A binder at this site has to cover a patch of leucine and isoleucine side chains while also accommodating the arginines, glutamates and polar backbone groups around it. Burying the greasy part can pay well, but burying a charge or a hydrogen-bonding group without a partner is costly. The target here was a LexA family protein from Gammaproteobacteria, possibly just one domain of it, and the binder was a nanobody.

Target sequence: RTRPSTSCVRAAGLSMINAGINDGAILVVDRSLTARHGSIVVALVDGEFTVKILHTYPELLLMPSNPAYKPIRVNPESLEIWGVVTFALNQFSHVHAR

Starting nanobody: EVQLVESGGGLVQAGDSLRLSCTASGRTSGLAIAAWFRQAPGKEREFVSVIRLESGSTDYADSVRGRFSISADSAKNTVYLQMNSLKPEDTAVYYCAVNKFDPGPNARPSRMYKHWGQGTQVTVSS

Backbone model:
Amino acid sequence: RTRPSTSCVRAAGLSMINAGINDGAILVVDRSLTARHGSIVVALVDGEFTVKILHTYPELLLMPSNPAYKPIRVNPESLEIWGVVTFALNQFSHVHAR
Amino acid sequence: EVQLVESGGGLVQAGDSLRLSCTASGRTSGLAIAAWFRQAPGKEREFVSVIRLESGSTDYADSVRGRFSISADSAKNTVYLQMNSLKPEDTAVYYCAVNKFDPGPNARPSRMYKHWGQGTQVTVSS
């Protein structure tokens, strides 16, 4: 059951693959939850949306869950938390419309 | 965008009480913490107090613990700082600041706050 503050968005890319979020996954995002250290967030950084793990100490970082990607250093001025990811729905079967 | 407006500052005598208010407007959904900082002339901005808006949990700088009390009224998007037993060394511009994430143990550094008010002057005469 969808809460009033819950939205779905589609993930793109591979930076979160080790957190179980495949390219093209549908993310269930709760915009009323407080983001904390360790939250998987949808964030806006310099005008670009991204899905990452929020780290608040020892320094403020957006962390990938994929060793091929680098952490993103942010400051509060450039960071907007859009919502907290609560679920990911991966598609394992590709269905052609024919 | 979040906009913050402080009020309640003024000139008081040592030993007096004063209550500061900070009202948030604009895109206020998701505010997680609110804090007060202060800056005396020629000094660096220093942490005064923080409140976690969901839990009501608070923390205070040692210099104000037991004299100052932070509280919030989420229905009014307003955070308060009750200042009792004021001393001349409390003289400063008081700033409120908020974030939309909870930095956990990293809540005291001023660099962790995105949204700031303009400040309100508190002057405590001896």
């Amino acid at each position: 059951r969808t809460r009033p503050s819950t939205s779905c968005v589609r993930a793109a890319g591979l930076s979160m693959i080790n957190a179980g979020i495949n390219d093209g996954a549908i993310l269930v995002v709760d915009r009323s939850l407080t983001a904390r250290h360790g939250s998987i967030v949808v964030a806006l950084v310099d005008g670009e949306f991204t899905v990452k793990i929020l780290h608040t100490y020892p320094e403020l970082l957006l962390m990938p869950s994929n060793p091929a990607y680098k952490p993103i250093r942010v400051n509060p001025e450039s960071l907007e938390i859009w919502g907290v990811v609560t679920f990911a729905l991966n598609q394992f079967s590709h269905v052609h419309a024919r | 965008e979040v906009q913050l407006v402080e009020s309640g500052g003024g000139l008081v005598q040592a030993g007096d009480s004063l209550r500061l208010s900070c009202t948030a407007s604009g895109r206020t959904s998701g505010l997680a913490i609110a804090a007060w900082f202060r800056q005396a002339p020629g000094k660096e901005r220093e942490f005064v107090s923080v409140i976690r808006l969901e839990s009501g949990s608070t923390d205070y700088a040692d210099s104000v613990r037991g004299r100052f009390s932070i509280s919030a009224d989420s229905a009014k998007n307003t955070v308060y700082l009750q200042m009792n037993s004021l001393k001349p060394e409390d003289t400063a511009v008081y700033y409120c600041a908020v974030n939309k994430f909870d930095p956990g143990p990293n809540a005291r550094p001023s660099r962790m706050y995105k949204h700031w008010g303009q400040g309100t002057q508190v002057t405590v005469s001896s």

All structures and binding changes here were computed from predicted interfaces, and none was measured. Numbering runs sequentially along each chain, without an antibody scheme. Each trial was built on the current lead and compared with it, beginning with the starting nanobody.

Trial 1 made N106->R/Y113->R in CDR3, and computed binding went down sharply. N106 had hydrogen bonded to the backbone of target T56 and rested against Y57, while Y113 only grazed target P76. The variant could not be placed reliably on the target. A long arginine may have been unable to reproduce asparagine's short-range bond, though either change could have been responsible.

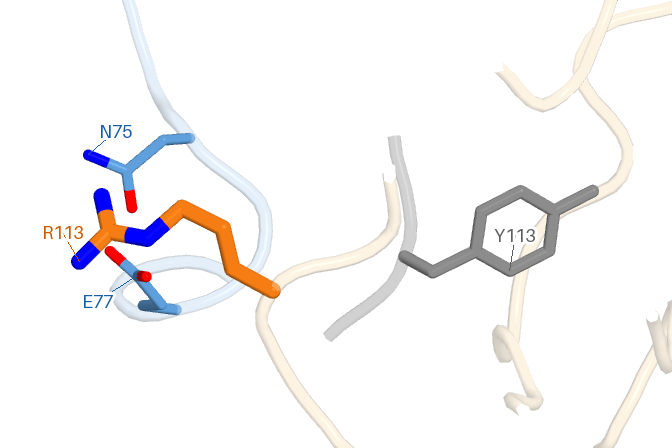
Y113->R laid onto the earlier pose near target N75 and E77, with the old side chain gray, the new one orange and target residues blue. The close-ups each come from a single predicted structure, whose polar contacts are dashed; some don't hold up in repeat predictions, and the text doesn't count them.

In trial 2, R27->F/F101->A made predicted affinity fall steeply. R27 in CDR1 had only brushed target E80, but F101 in CDR3 had nestled among target A35, L54, T56, L60 and I81. No dependable pose remained. Alanine would leave that largely hydrophobic pocket empty, making it the likelier cause.

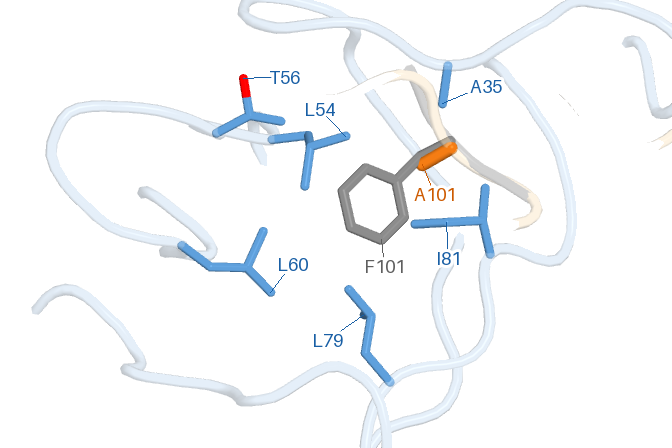
F101->A superimposed on the earlier pose, among target A35, L54, T56, L60, L79 and I81.

Trial 3, E54->D/F101->Y, left the modelled interface about as good as before. In CDR2, aspartate kept the glutamate's salt bridge to target R36 but lost its hydrogen bond to T34. Tyrosine retained the phenylalanine's contacts and also reached target L79. The pocket seemed to accept another aromatic ring, but the pair was not carried forward.

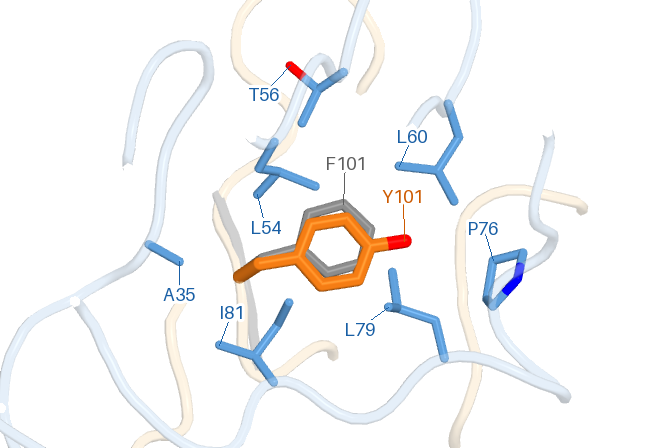
F101->Y with target A35, L54, T56, L60, P76, L79 and I81.

F101->L/Y113->F, in trial 4, was predicted to destabilize the complex severely, and no trustworthy pose emerged. Y113, at the fringe by target P76, lost only a hydroxyl. Leucine at 101 stayed hydrophobic but gave up the broad, flat ring, so I would suspect poorer filling of the pocket.

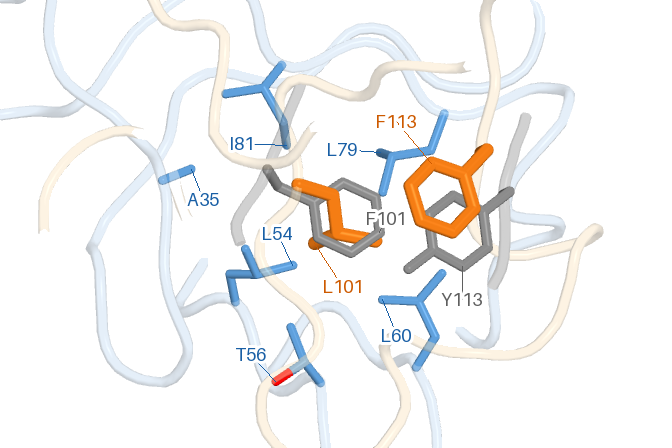
F101->L/Y113->F, shown with target A35, L54, T56, L60, L79 and I81.

With R27->P/M112->I in trial 5, the modelled interface deteriorated badly. M112 in CDR3 had lain against target L60, and R27 had been marginal. A beta-branched isoleucine might lack methionine's flexible reach, or proline might have distorted CDR1. Without a credible pose, these explanations could not be separated.

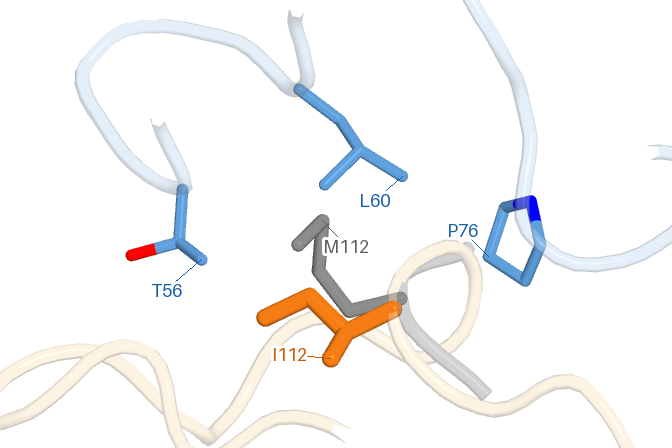
M112->I overlaid on the earlier pose beside target T56, L60 and P76.

Trial 6 introduced D102->V/R111->H, and predicted affinity fell a long way. D102 in CDR3 had formed a salt bridge with target R36 and a backbone-to-backbone hydrogen bond with A35, whereas R111 had just skimmed target P76. The binding mode became uncertain. Valine cannot pair with arginine's charge, which plausibly accounted for much of the loss.

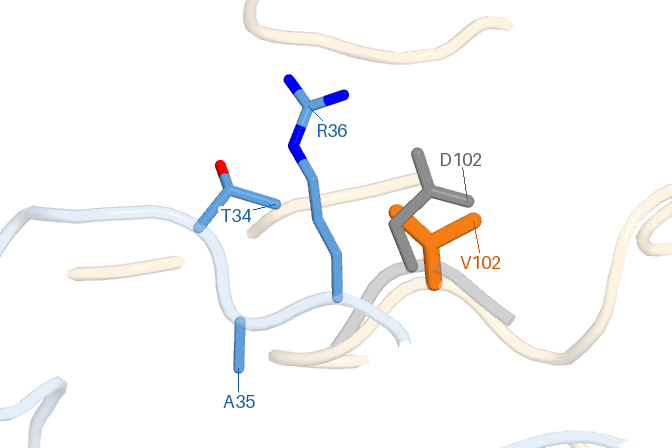
D102->V next to target T34, A35 and R36.

For trial 7, E54->D/K114->R, computed binding was essentially unchanged. D54 again kept the bridge to target R36 without the T34 bond. K114 in CDR3 had leaned on target P76 and E77 and hydrogen bonded to the L79 backbone; arginine stayed against E77 and bonded to that residue's backbone instead. Binder F101 also gained contact with L79. This looked like an even exchange, and the lead stayed as it was.

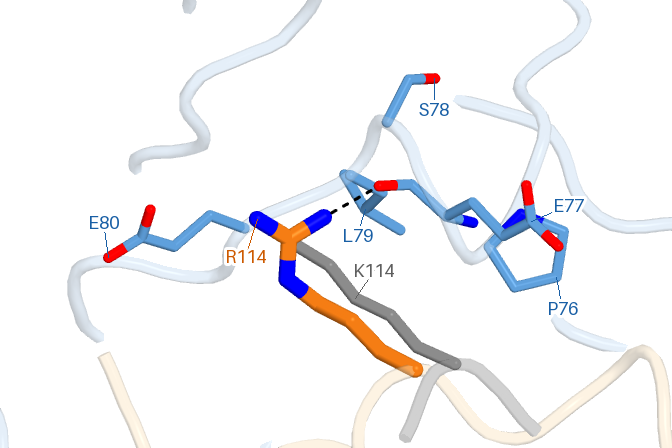
K114->R alongside target P76, E77, S78, L79 and E80.

Trial 8 combined D102->Y/P103->L, and the modelled interface deteriorated greatly, leaving no reliable pose. Tyrosine removed the charge that had paired with target R36. P103 had hydrogen bonded to target T56 through its backbone, which leucine could do in principle, but losing proline's rigidity may have loosened the loop.

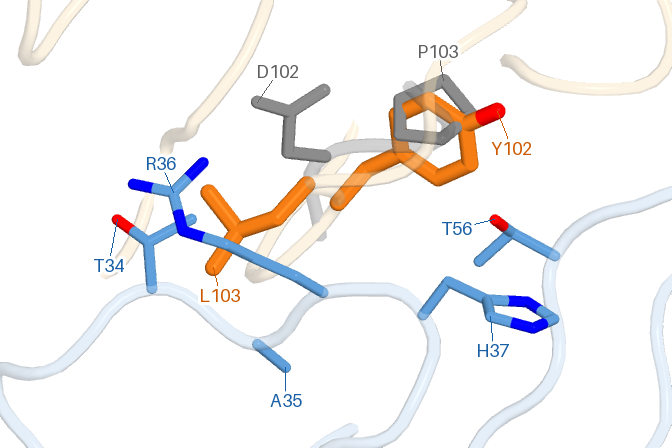
D102->Y/P103->L placed on the earlier pose near target T34, A35, R36, H37 and T56.

After R111->D/K114->R in trial 9, computed binding went down heavily and the pose was unresolved. Since K114->R had been tolerated in trial 7, albeit with a different companion, suspicion fell on the charge reversal at 111. R111's faint contact with target P76 did not explain so large a loss. An aspartate might have been repelled by the target's nearby glutamates or unsettled CDR3.

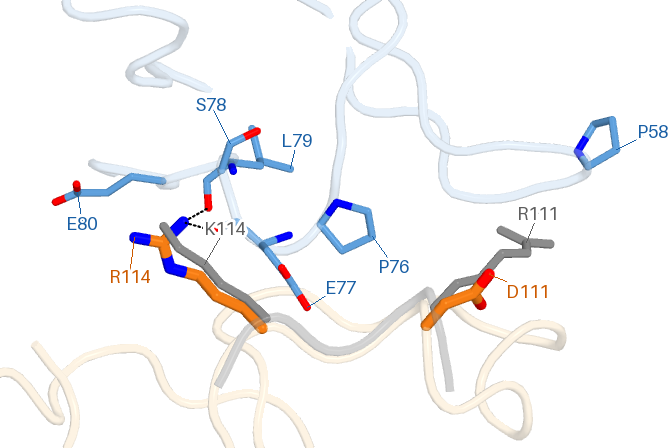
R111->D/K114->R with target P58 and P76 through E80.

Trial 10, F101->L/D102->L, was predicted to weaken the complex drastically. It removed both the ring in the target's hydrophobic pocket and the neighboring carboxylate that engaged target R36. No convincing placement was found, and either loss might have been enough.

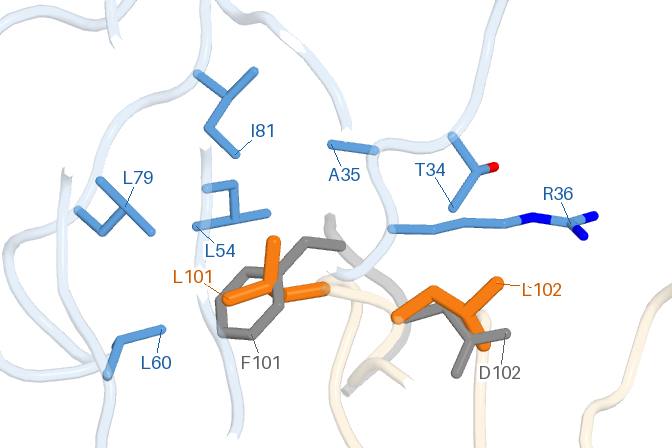
F101->L/D102->L amid target T34, A35, R36, L54, L60, L79 and I81.

Predicted affinity also fell sharply for F101->L/P103->R in trial 11. Along with the smaller pocket residue, this put a flexible cation where proline had presented its backbone to target T56. The pose was again unreliable, perhaps because both packing and loop shape suffered.

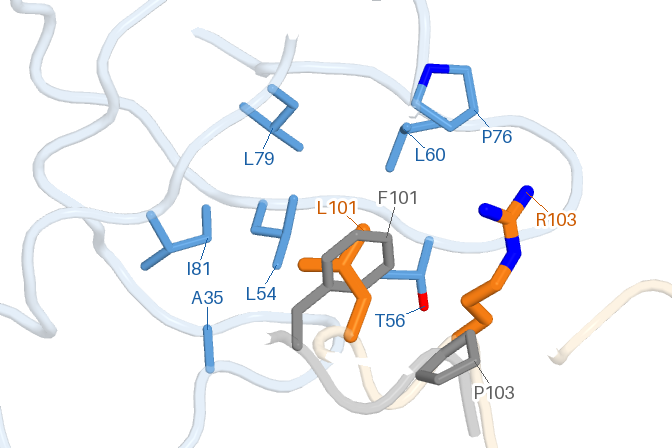
F101->L/P103->R with target A35, L54, T56, L60, P76, L79 and I81.

In trial 12, E54->N/F101->L sent computed binding far down, with no secure pose. Asparagine could still hydrogen bond but could not replace E54's salt bridge to target R36. Every variant containing L101 had now fared poorly, which pointed to a need for an aromatic ring, although that change was never tested alone.

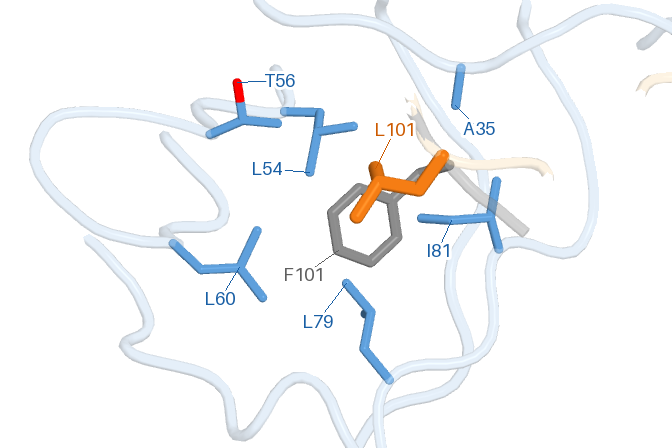
F101->L surrounded by target A35, L54, T56, L60, L79 and I81.

Trial 13 made E54->D/P109->L, and predicted affinity rose. D54 held the salt bridge to target R36 and dropped the T34 hydrogen bond, while binder A32 in CDR1 settled against target T34. Binder R52 also came close to R36, a potentially repulsive pairing. Neither proline nor leucine at CDR3 position 109 made steady contact with the target. As E54->D had appeared in two neutral trials, L109 may have helped indirectly through loop conformation, but this was not isolated. Both changes entered the current lead.

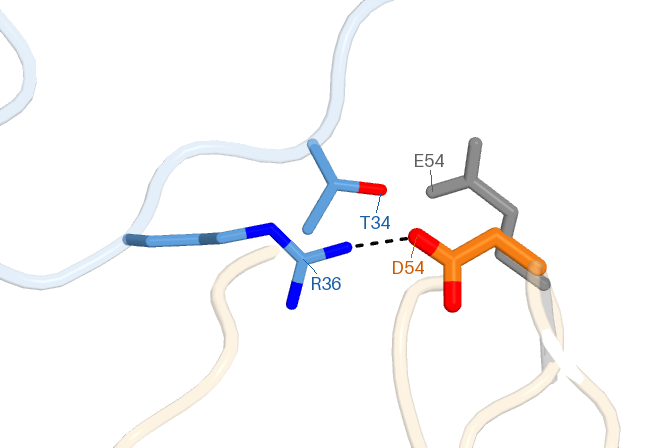
E54->D beside target T34 and R36.

D54->E/N106->G, in trial 14, was predicted to destabilize the complex substantially, and the variant had no dependable pose. Glutamate merely restored a residue that had already bridged to target R36 in the starting design, so glycine was the stronger suspect. It removed the side chain at a position that hydrogen bonded to the target's T56 backbone, and probably made CDR3 floppier.

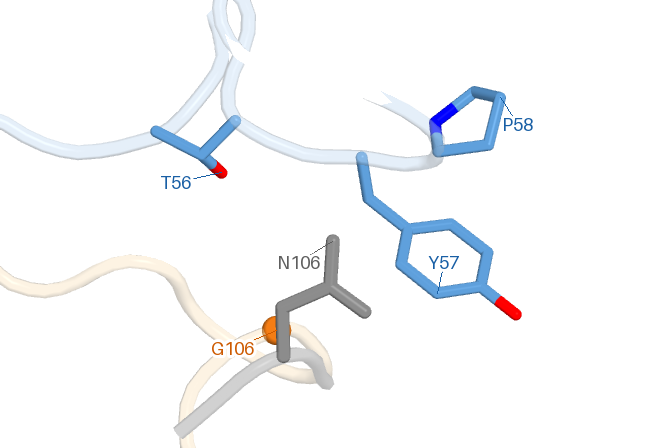
N106->G near target T56, Y57 and P58.

With S29->L/K100->H in trial 15, the modelled interface improved. S29 in CDR1 had made no lasting contact, whereas leucine lay against target R31 and S32. In CDR3, K100 had lightly touched target A35, and histidine brushed I81 as well. Binder R27 gained a hydrogen bond to the target's I81 backbone, and binder R52 was no longer close to R36. Added packing and less positive charge near the target's arginines could both have contributed. The two changes were kept together as the current lead.

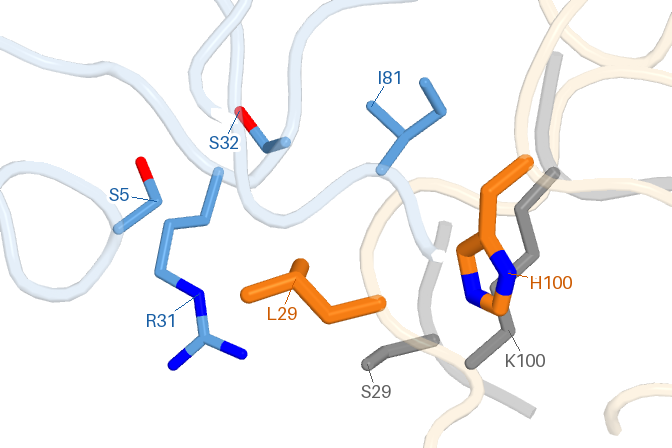
S29->L/K100->H with target S5, R31, S32 and I81.

Trial 16 tried D54->Y/D102->L, and computed binding went down steeply. In the current lead, both aspartates formed salt bridges with target R36, D54 also hydrogen bonded to T34, and D102 paired its backbone with that of A35. Removing both carboxylates probably left R36 without a charged partner, and no credible pose was obtained.

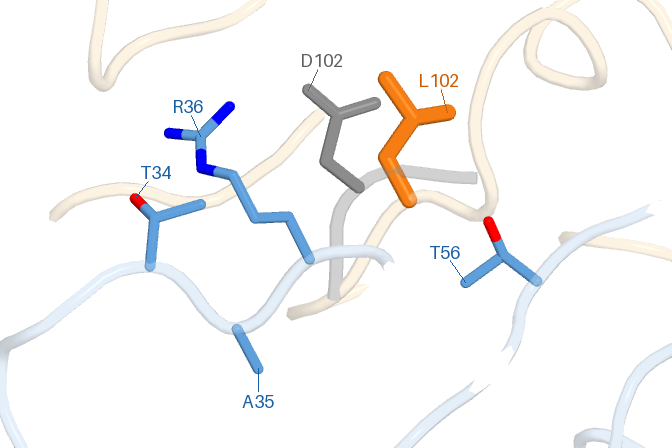
D102->L mapped onto the earlier pose by target T34, A35, R36 and T56.

The best design overall was the one from trial 15, carrying S29->L/E54->D/K100->H/P109->L. Its predicted affinity was far above that of the start, though the modelled interface was only moderately confident.

Final nanobody: EVQLVESGGGLVQAGDSLRLSCTASGRTLGLAIAAWFRQAPGKEREFVSVIRLDSGSTDYADSVRGRFSISADSAKNTVYLQMNSLKPEDTAVYYCAVNHFDPGPNARLSRMYKHWGQGTQVTVSS

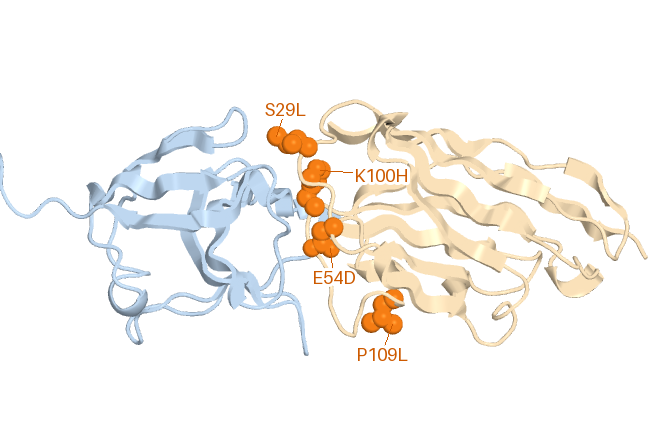
The whole final complex, with the target pale blue, the binder pale orange and side chains that differ from the start as orange spheres.

For this target, the predictions favored an aromatic residue at binder position 101, phenylalanine or tyrosine, in the pocket lined by target A35, L54, T56, L60, L79 and I81. They also favored acidic side chains at binder positions 54 and 102 facing target R36. Around that core, the best model retained P103 and N106 bonding to target T56, P105 against Y57, M112 against L60, and K114 reaching the L79 backbone, with arginine apparently acceptable at 114.

The favored design also engaged CDR1. L29 covered target R31 and S32, binder A32 met T34, and R27 formed a salt bridge with target E80 and bonded to the I81 and W82 backbone, despite sitting near the like-charged R31. H100 and L109 belonged to favorable pairs, but their individual value remained unknown.

The predictions argued against shrinking the ring at 101, removing either acid facing target R36, replacing P103 or N106, or reversing the charge at 111. Because every trial changed two residues, these warnings are inferences, best supported at 101 and 102, where the losses recurred with different companions.